Biochemist: The target is prefoldin subunit alpha: MGKKNLAMDPAKKVEDEFRRLSIEIRLLEETARTLQSRLNLVNTAIADMTYAHSTLEGLEEKKEGSELLIHVGGNSYIRAKLHEPDKVIVGMGAGVSIDKTLGDAKEIIKKRFEGLGETRKSLEQRFSQVAQKINEDQAMLEELAAELRKGKASQNV

Our starting minibinder has 92 residues: SRRKEEAKKELKELGETLKELQKEAKELLSSGNADFYGSFAKDLEKAIEDAEKALKAWEASPPNDFAAQFSFRYALNIAESFVRVLKNSVIR

The two are predicted to dock like this:
Amino acid sequence: MGKKNLAMDPAKKVEDEFRRLSIEIRLLEETARTLQSRLNLVNTAIADMTYAHSTLEGLEEKKEGSELLIHVGGNSYIRAKLHEPDKVIVGMGAGVSIDKTLGDAKEIIKKRFEGLGETRKSLEQRFSQVAQKINEDQAMLEELAAELRKGKASQNV
Amino acid sequence: SRRKEEAKKELKELGETLKELQKEAKELLSSGNADFYGSFAKDLEKAIEDAEKALKAWEASPPNDFAAQFSFRYALNIAESFVRVLKNSVIR
Repeated sequence: MGKKNLAMDPAKKVEDEFRRLSIEIRLLEETARTLQSRLNLVNTAIADMTYAHSTLEGLEEKKEGSELLIHVGGNSYIRAKLHEPDKVIVGMGAGVSIDKTLGDAKEIIKKRFEGLGETRKSLEQRFSQVAQKINEDQAMLEELAAELRKGKASQNV
Repeated sequence: SRRKEEAKKELKELGETLKELQKEAKELLSSGNADFYGSFAKDLEKAIEDAEKALKAWEASPPNDFAAQFSFRYALNIAESFVRVLKNSVIR
């Protein structure tokens, strides 16, 4: 014993599909927000690695005793002299830092940057897929909304 | 409608944010230890250019266009991340 009203089965079917798509779109939008949040974190880390890499490249141009300006806040600086420019203290996580040659430090930063880039590419591809599905579902929702209005208009003759 | 009007206001506000960000980036890159900025400066400038392109695309779209709005917010966030790193650096 299924649904009885044959005149209402088509309208009920359209209404049910409209509701299903509306729910699906909301879930997809939530997924998109999660992917965006993860992308924001990755992009922050990429900017940090990019700055570190540029700093290490600049350090290759420097000698022992080279003058640097150290920012101390208030748009103010103190002068300092570079010590041991061929060595870099690299944080390895969990509060641990290791003394590395400049070359080894650059390689570590490069590998971190490459890993973040792969993660970003994967997240961007997933986001693109979700955004495309949202567009497709919204187009179908628009069509169903038009059918529901058409059915309602016919009843109000 | 109200959603379109809110989007127009947001577009204008975020467009001003981008202009201020670009001005700040130029000031930061022209001061301090410029020798250290190399490829970072290039990537920061590209991030700002990408945000400008996305803003223009949103300006040419309906104000409530989800894809255009998101593309601009994403590009703006990338540029903001680069400026924030530079602002917080001890050696600028």

Where do they meet?

Structural biologist: The binder's second and third helices lie along the target's helices, while its tail reaches strand residues around target Ile70. All structures and binding outcomes here are computed predictions, not measurements.

Biochemist: Call the best design so far the incumbent. What does L86M do to it?

Structural biologist: It is predicted to be tolerated, without gain. Leu86, in the binder's third helix, only grazes target Tyr51, and methionine finds no lasting partner. We keep the starting design.

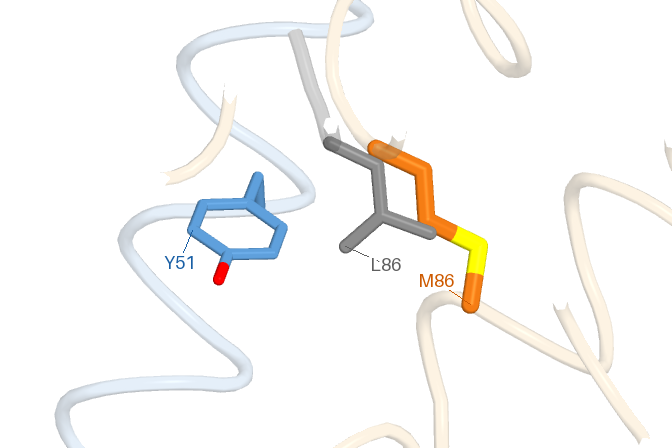
L86M beside target Tyr51, with the old side chain gray, the new one orange and the target blue. Each close-up shows one of several predicted models, with close polar atoms joined by dashes; some don't hold up in repeat predictions, and the text doesn't count them.

Biochemist: And D35P with F36M, in the second helix?

Structural biologist: Expected affinity is about the same, so neither stays. Proline gives up binder Asp35's salt bridge to target Lys62. Methionine keeps binder Phe36's packing against target Thr55 and Gly58 and adds a backbone hydrogen bond to Ser54, but loses Leu59, Lys62 and Leu68.

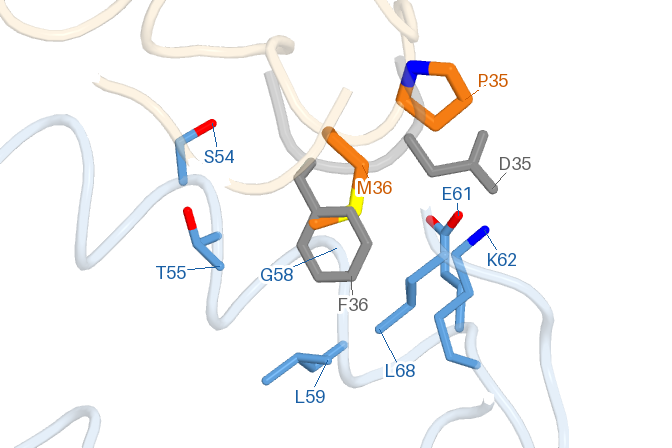
D35P and F36M near target Thr55, Gly58 and Lys62.

Biochemist: What about F36V with F82V?

Structural biologist: This mutant is expected to be a far weaker binder and is dropped. Binder Val36 holds no stable contact, and the neighboring salt bridge disappears. Binder Phe82 rests against target Ala47 and Thr50, whereas valine scarcely reaches Ala47. Valine may be too short at either site, but the effects aren't separated.

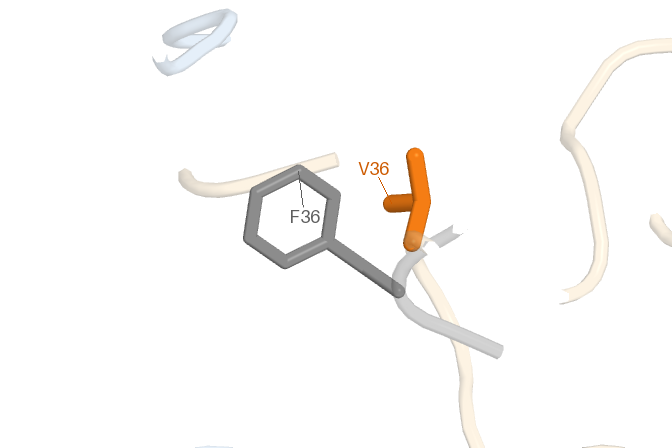
F36V, with the old binder laid onto the new pose and no target residue close enough to draw.

Biochemist: N33W, in the loop before the second helix?

Structural biologist: The calculation favors neither version, so the incumbent stands. Binder Asn33 hydrogen-bonds to the backbone of target Leu69, a residue tryptophan merely brushes. A new backbone bond from binder Arg92 to Leu69 may compensate.

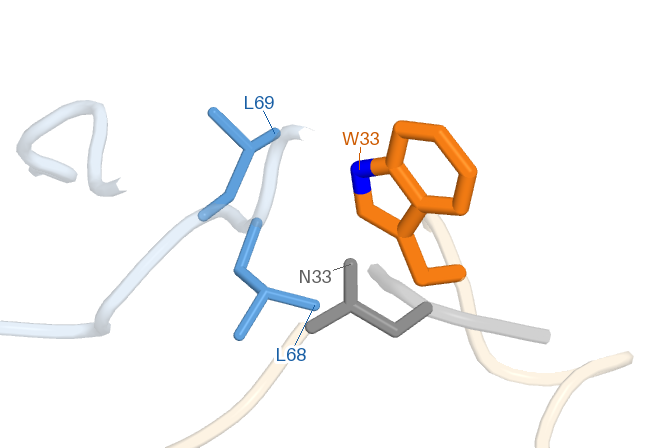
N33W beside target Leu68 and Leu69.

Biochemist: How do F36H and R84F fare together?

Structural biologist: They are predicted to be tolerated, but aren't adopted. Histidine trades the phenylalanine's broad packing for glancing contact with target Ser54 and Thr55, and the salt bridge to Lys62 goes. Binder Phe84 settles against target Thr44, which arginine hardly reaches, perhaps offsetting those losses.

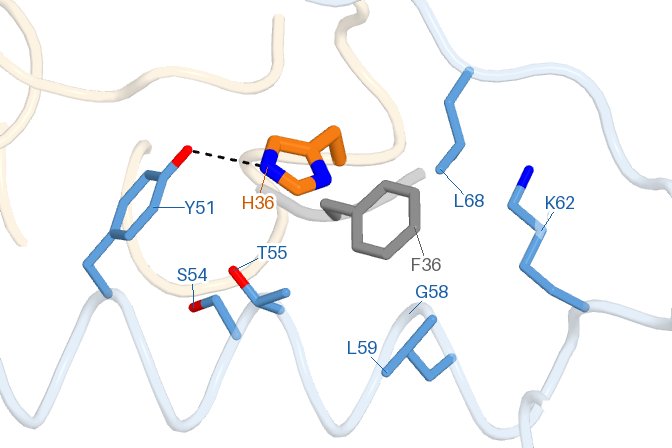
F36H among target Ser54, Thr55, Leu59 and Lys62.

Biochemist: And S39A with V90P?

Structural biologist: That pair is expected to enhance affinity, and both edits enter the incumbent. In the second helix, alanine loses serine's hydrogen bond to target Ser54. In the tail, valine's packing against target Ile70 gives way to a backbone hydrogen bond between binder Pro90 and target His71, while binder Arg92 pairs similarly with target Leu69. Proline's restricted backbone may help align the tail with the strand, though neither edit is tested alone.

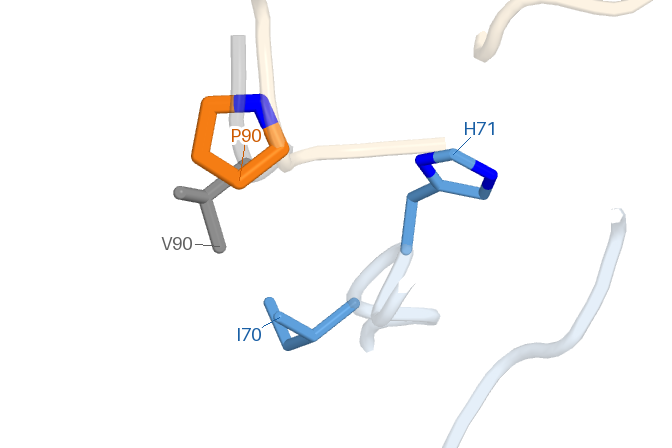
V90P beside target Ile70 and His71.

Biochemist: What does R84E do on that background?

Structural biologist: Predicted binding hardly moves, so arginine stays. Binder Arg84 only skims target Thr44 and glutamate has no steady partner, suggesting that charge matters little here.

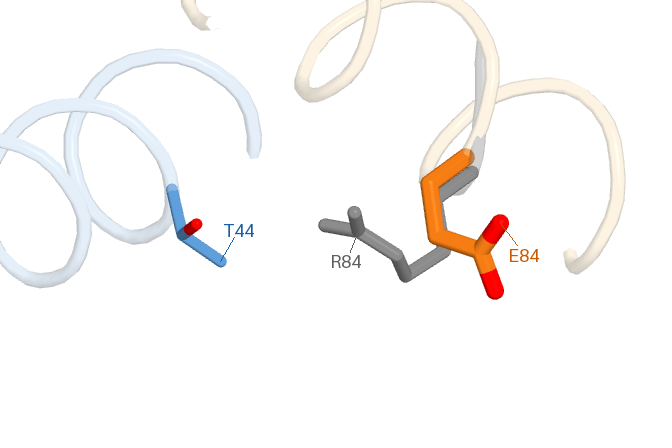
R84E near target Thr44.

Biochemist: F40T with F66L?

Structural biologist: The pair is predicted to be severely damaging and is discarded. Binder Phe40, in the second helix, lies against target Thr50 and Tyr51; threonine replaces that packing with hydrogen bonds to Ser54 and the Thr50 backbone. Binder Phe66, in the third helix, nestles among target Ala32, Phe127, Ala131 and Ile134. Leucine reaches only target Glu29 and Ile134 and loses a backbone bond to Asn135. Lost aromatic packing is a plausible cause, at either position or both.

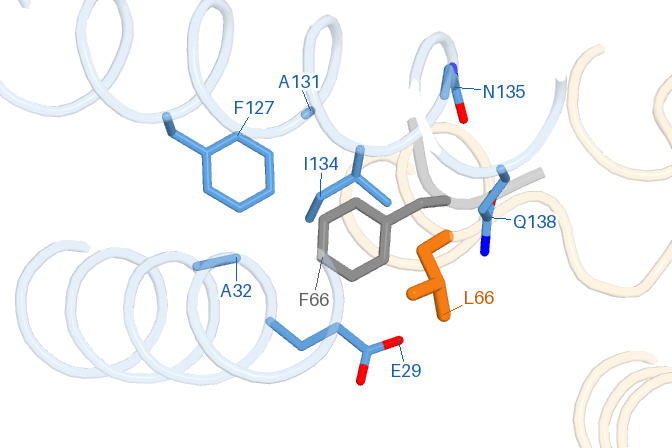
F66L among target Glu29, Ala32, Phe127, Ala131 and Ile134.

Biochemist: Back in the tail, what about P90L?

Structural biologist: No real change in affinity is expected, and proline remains. Leucine makes the same backbone bond to target His71, so that pairing apparently doesn't require proline's ring.

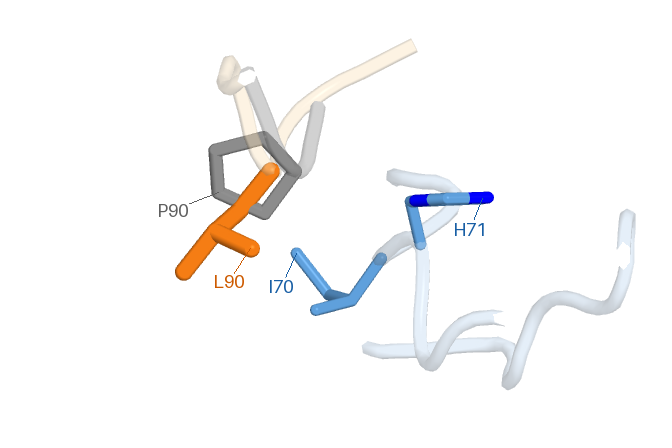
P90L beside target Ile70 and His71.

Biochemist: And A67V, in the third helix?

Structural biologist: It is predicted to be neutral and isn't kept. Alanine lightly touches target Asn135, while the larger valine packs against both Ala131 and Asn135. The contacts don't explain why this brings no benefit.

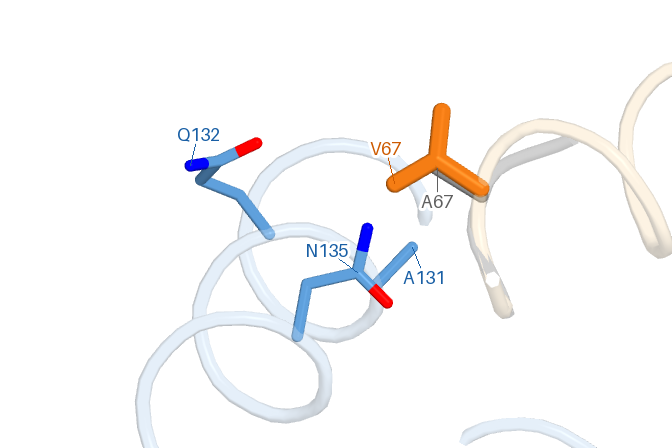
A67V near target Ala131, Gln132 and Asn135.

Biochemist: R92M, at the binder's C terminus?

Structural biologist: The calculation rates it level with the incumbent, which stays. Both residues lean on target Tyr77 and bond to the Leu69 backbone, an interaction that needs no particular side chain. Methionine adds packing against Leu69, while binder Phe36 loses its backbone bond to target Ser54.

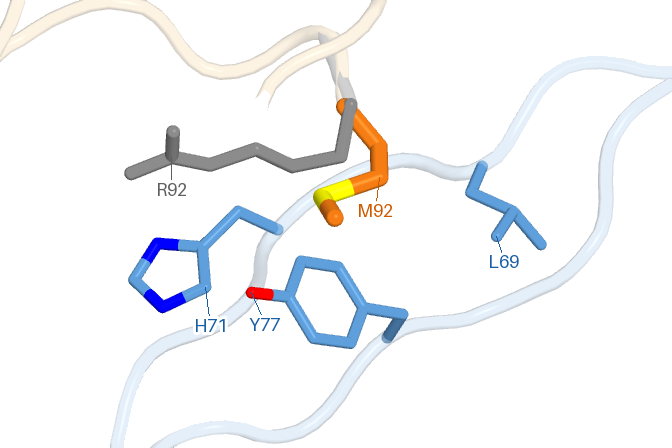
R92M beside target Leu69, His71 and Tyr77.

Biochemist: What happens with F70L and R84L?

Structural biologist: They are expected to reduce affinity, so both are left behind. In the third helix, binder Phe70 contacts target Gln36 and Phe127; leucine keeps Phe127 and swaps Gln36 for Ala131. Binder Leu84 finds no stable contact. Elsewhere, binder Phe66 loses target Phe127, and hydrogen bonds to target Asn43 and Leu69 disappear. Since other replacements at 84 are tolerated, F70L is the likelier cause, though it isn't isolated.

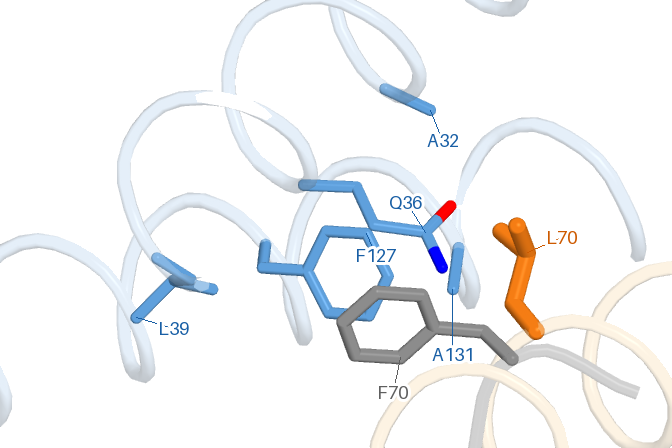
F70L among target Gln36, Leu39, Phe127 and Ala131.

Biochemist: And F66Y alone?

Structural biologist: It is predicted to be tolerated, with no advantage over the incumbent. Tyrosine retains target Ala131, Ile134 and the backbone bond to Asn135, but loses Ala32 and Phe127. An aromatic ring covering part of this patch may suffice.

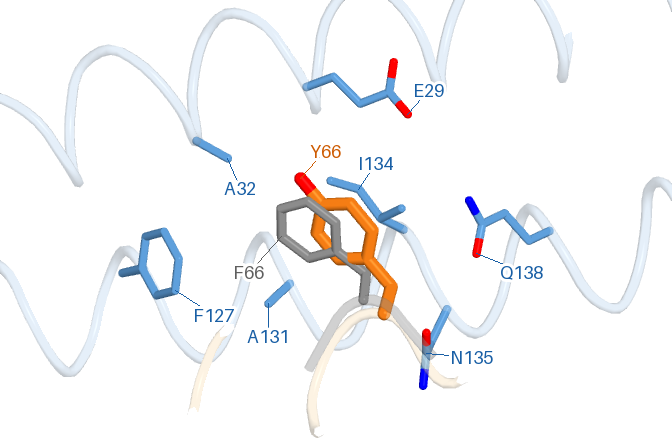
F66Y among target Phe127, Ala131, Ile134 and Asn135.

Biochemist: What about Y74N, further along that helix?

Structural biologist: This edit is predicted to strengthen binding and joins the incumbent. Binder Tyr74 packs against target Leu39, Asn43 and Glu124, hydrogen-bonding to the latter two. Asparagine keeps those bonds without the packing, and binder Asn77 gains a bond to target Asn43. The compact amide probably fits this polar patch more comfortably.

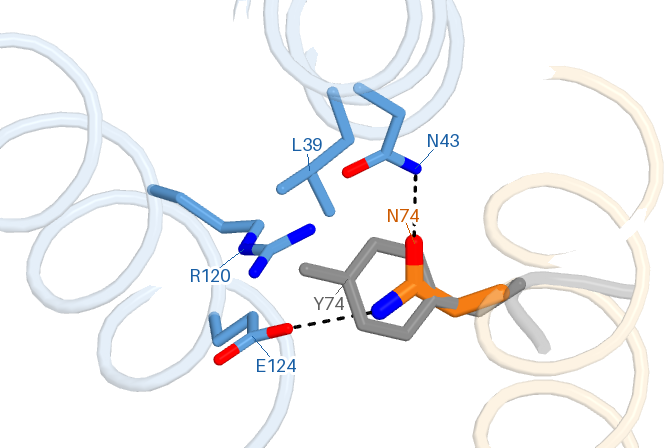
Y74N near target Leu39, Asn43, Arg120 and Glu124.

Biochemist: Then F40V with N74L?

Structural biologist: That mutant is strongly disfavored by the calculation and is set aside. Binder Val40 still meets target Thr50 and Tyr51 but loses the backbone bond to Ser54. Binder Leu74 touches target Leu39, but its hydrocarbon side chain cannot hydrogen-bond to Asn43 or Glu124. The salt bridge to target Lys62 also goes. Either edit could be responsible.

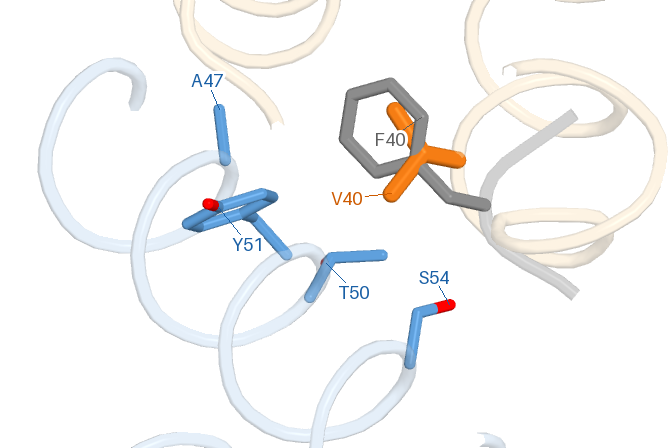
F40V beside target Ala47, Thr50, Tyr51 and Ser54.

Biochemist: And Y37R, in the second helix?

Structural biologist: Affinity is expected to stay about level, so tyrosine remains. Either side chain only grazes target Ser54. The backbone of target Leu69 exchanges binder Arg92 for binder Asn33 as its hydrogen-bond partner.

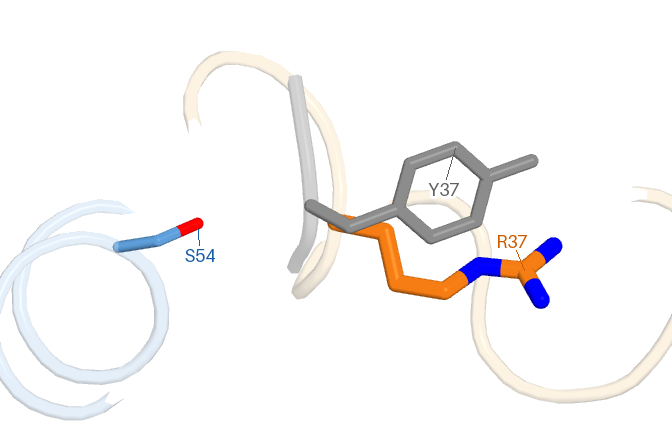
Y37R near target Ser54.

Biochemist: Which design comes out best overall?

Structural biologist: The one carrying S39A, Y74N and V90P. It is expected to be a far stronger binder than the start, and its interface is confidently predicted: SRRKEEAKKELKELGETLKELQKEAKELLSSGNADFYGAFAKDLEKAIEDAEKALKAWEASPPNDFAAQFSFRNALNIAESFVRVLKNSPIR

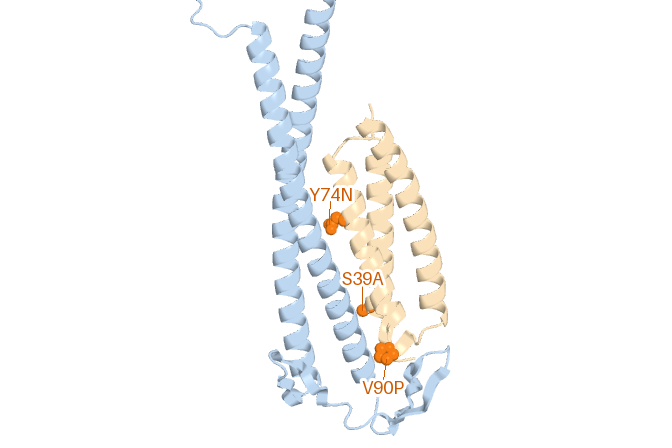
The final complex, with the target pale blue, the binder pale orange and the side chains changed by S39A, Y74N and V90P as orange spheres.

Biochemist: So what does this target want from a binder?

Structural biologist: The predictions favor aromatic packing along its helices: binder Phe40 and Phe82 around target Ala47, Thr50 and Tyr51, and binder Phe66 and Phe70 around target Phe127, with tyrosine acceptable at 66. Between those patches they favor a small polar side chain at binder position 74, bonding to target Asn43 and Glu124. They also favor a tail whose backbone pairs with target Leu69 and His71, with proline or leucine at 90, in designs that have alanine at 39.

Binder positions 33, 37, 67, 84, 86 and 92 look permissive, and 36 accepts methionine or histidine in the pairs tried. The calculation disfavors shrinking the phenylalanines at 36 and 82 together, or at 40 and 66 together, as well as F70L with R84L and F40V with N74L. Because those losses all come from paired edits, each position's share remains uncertain.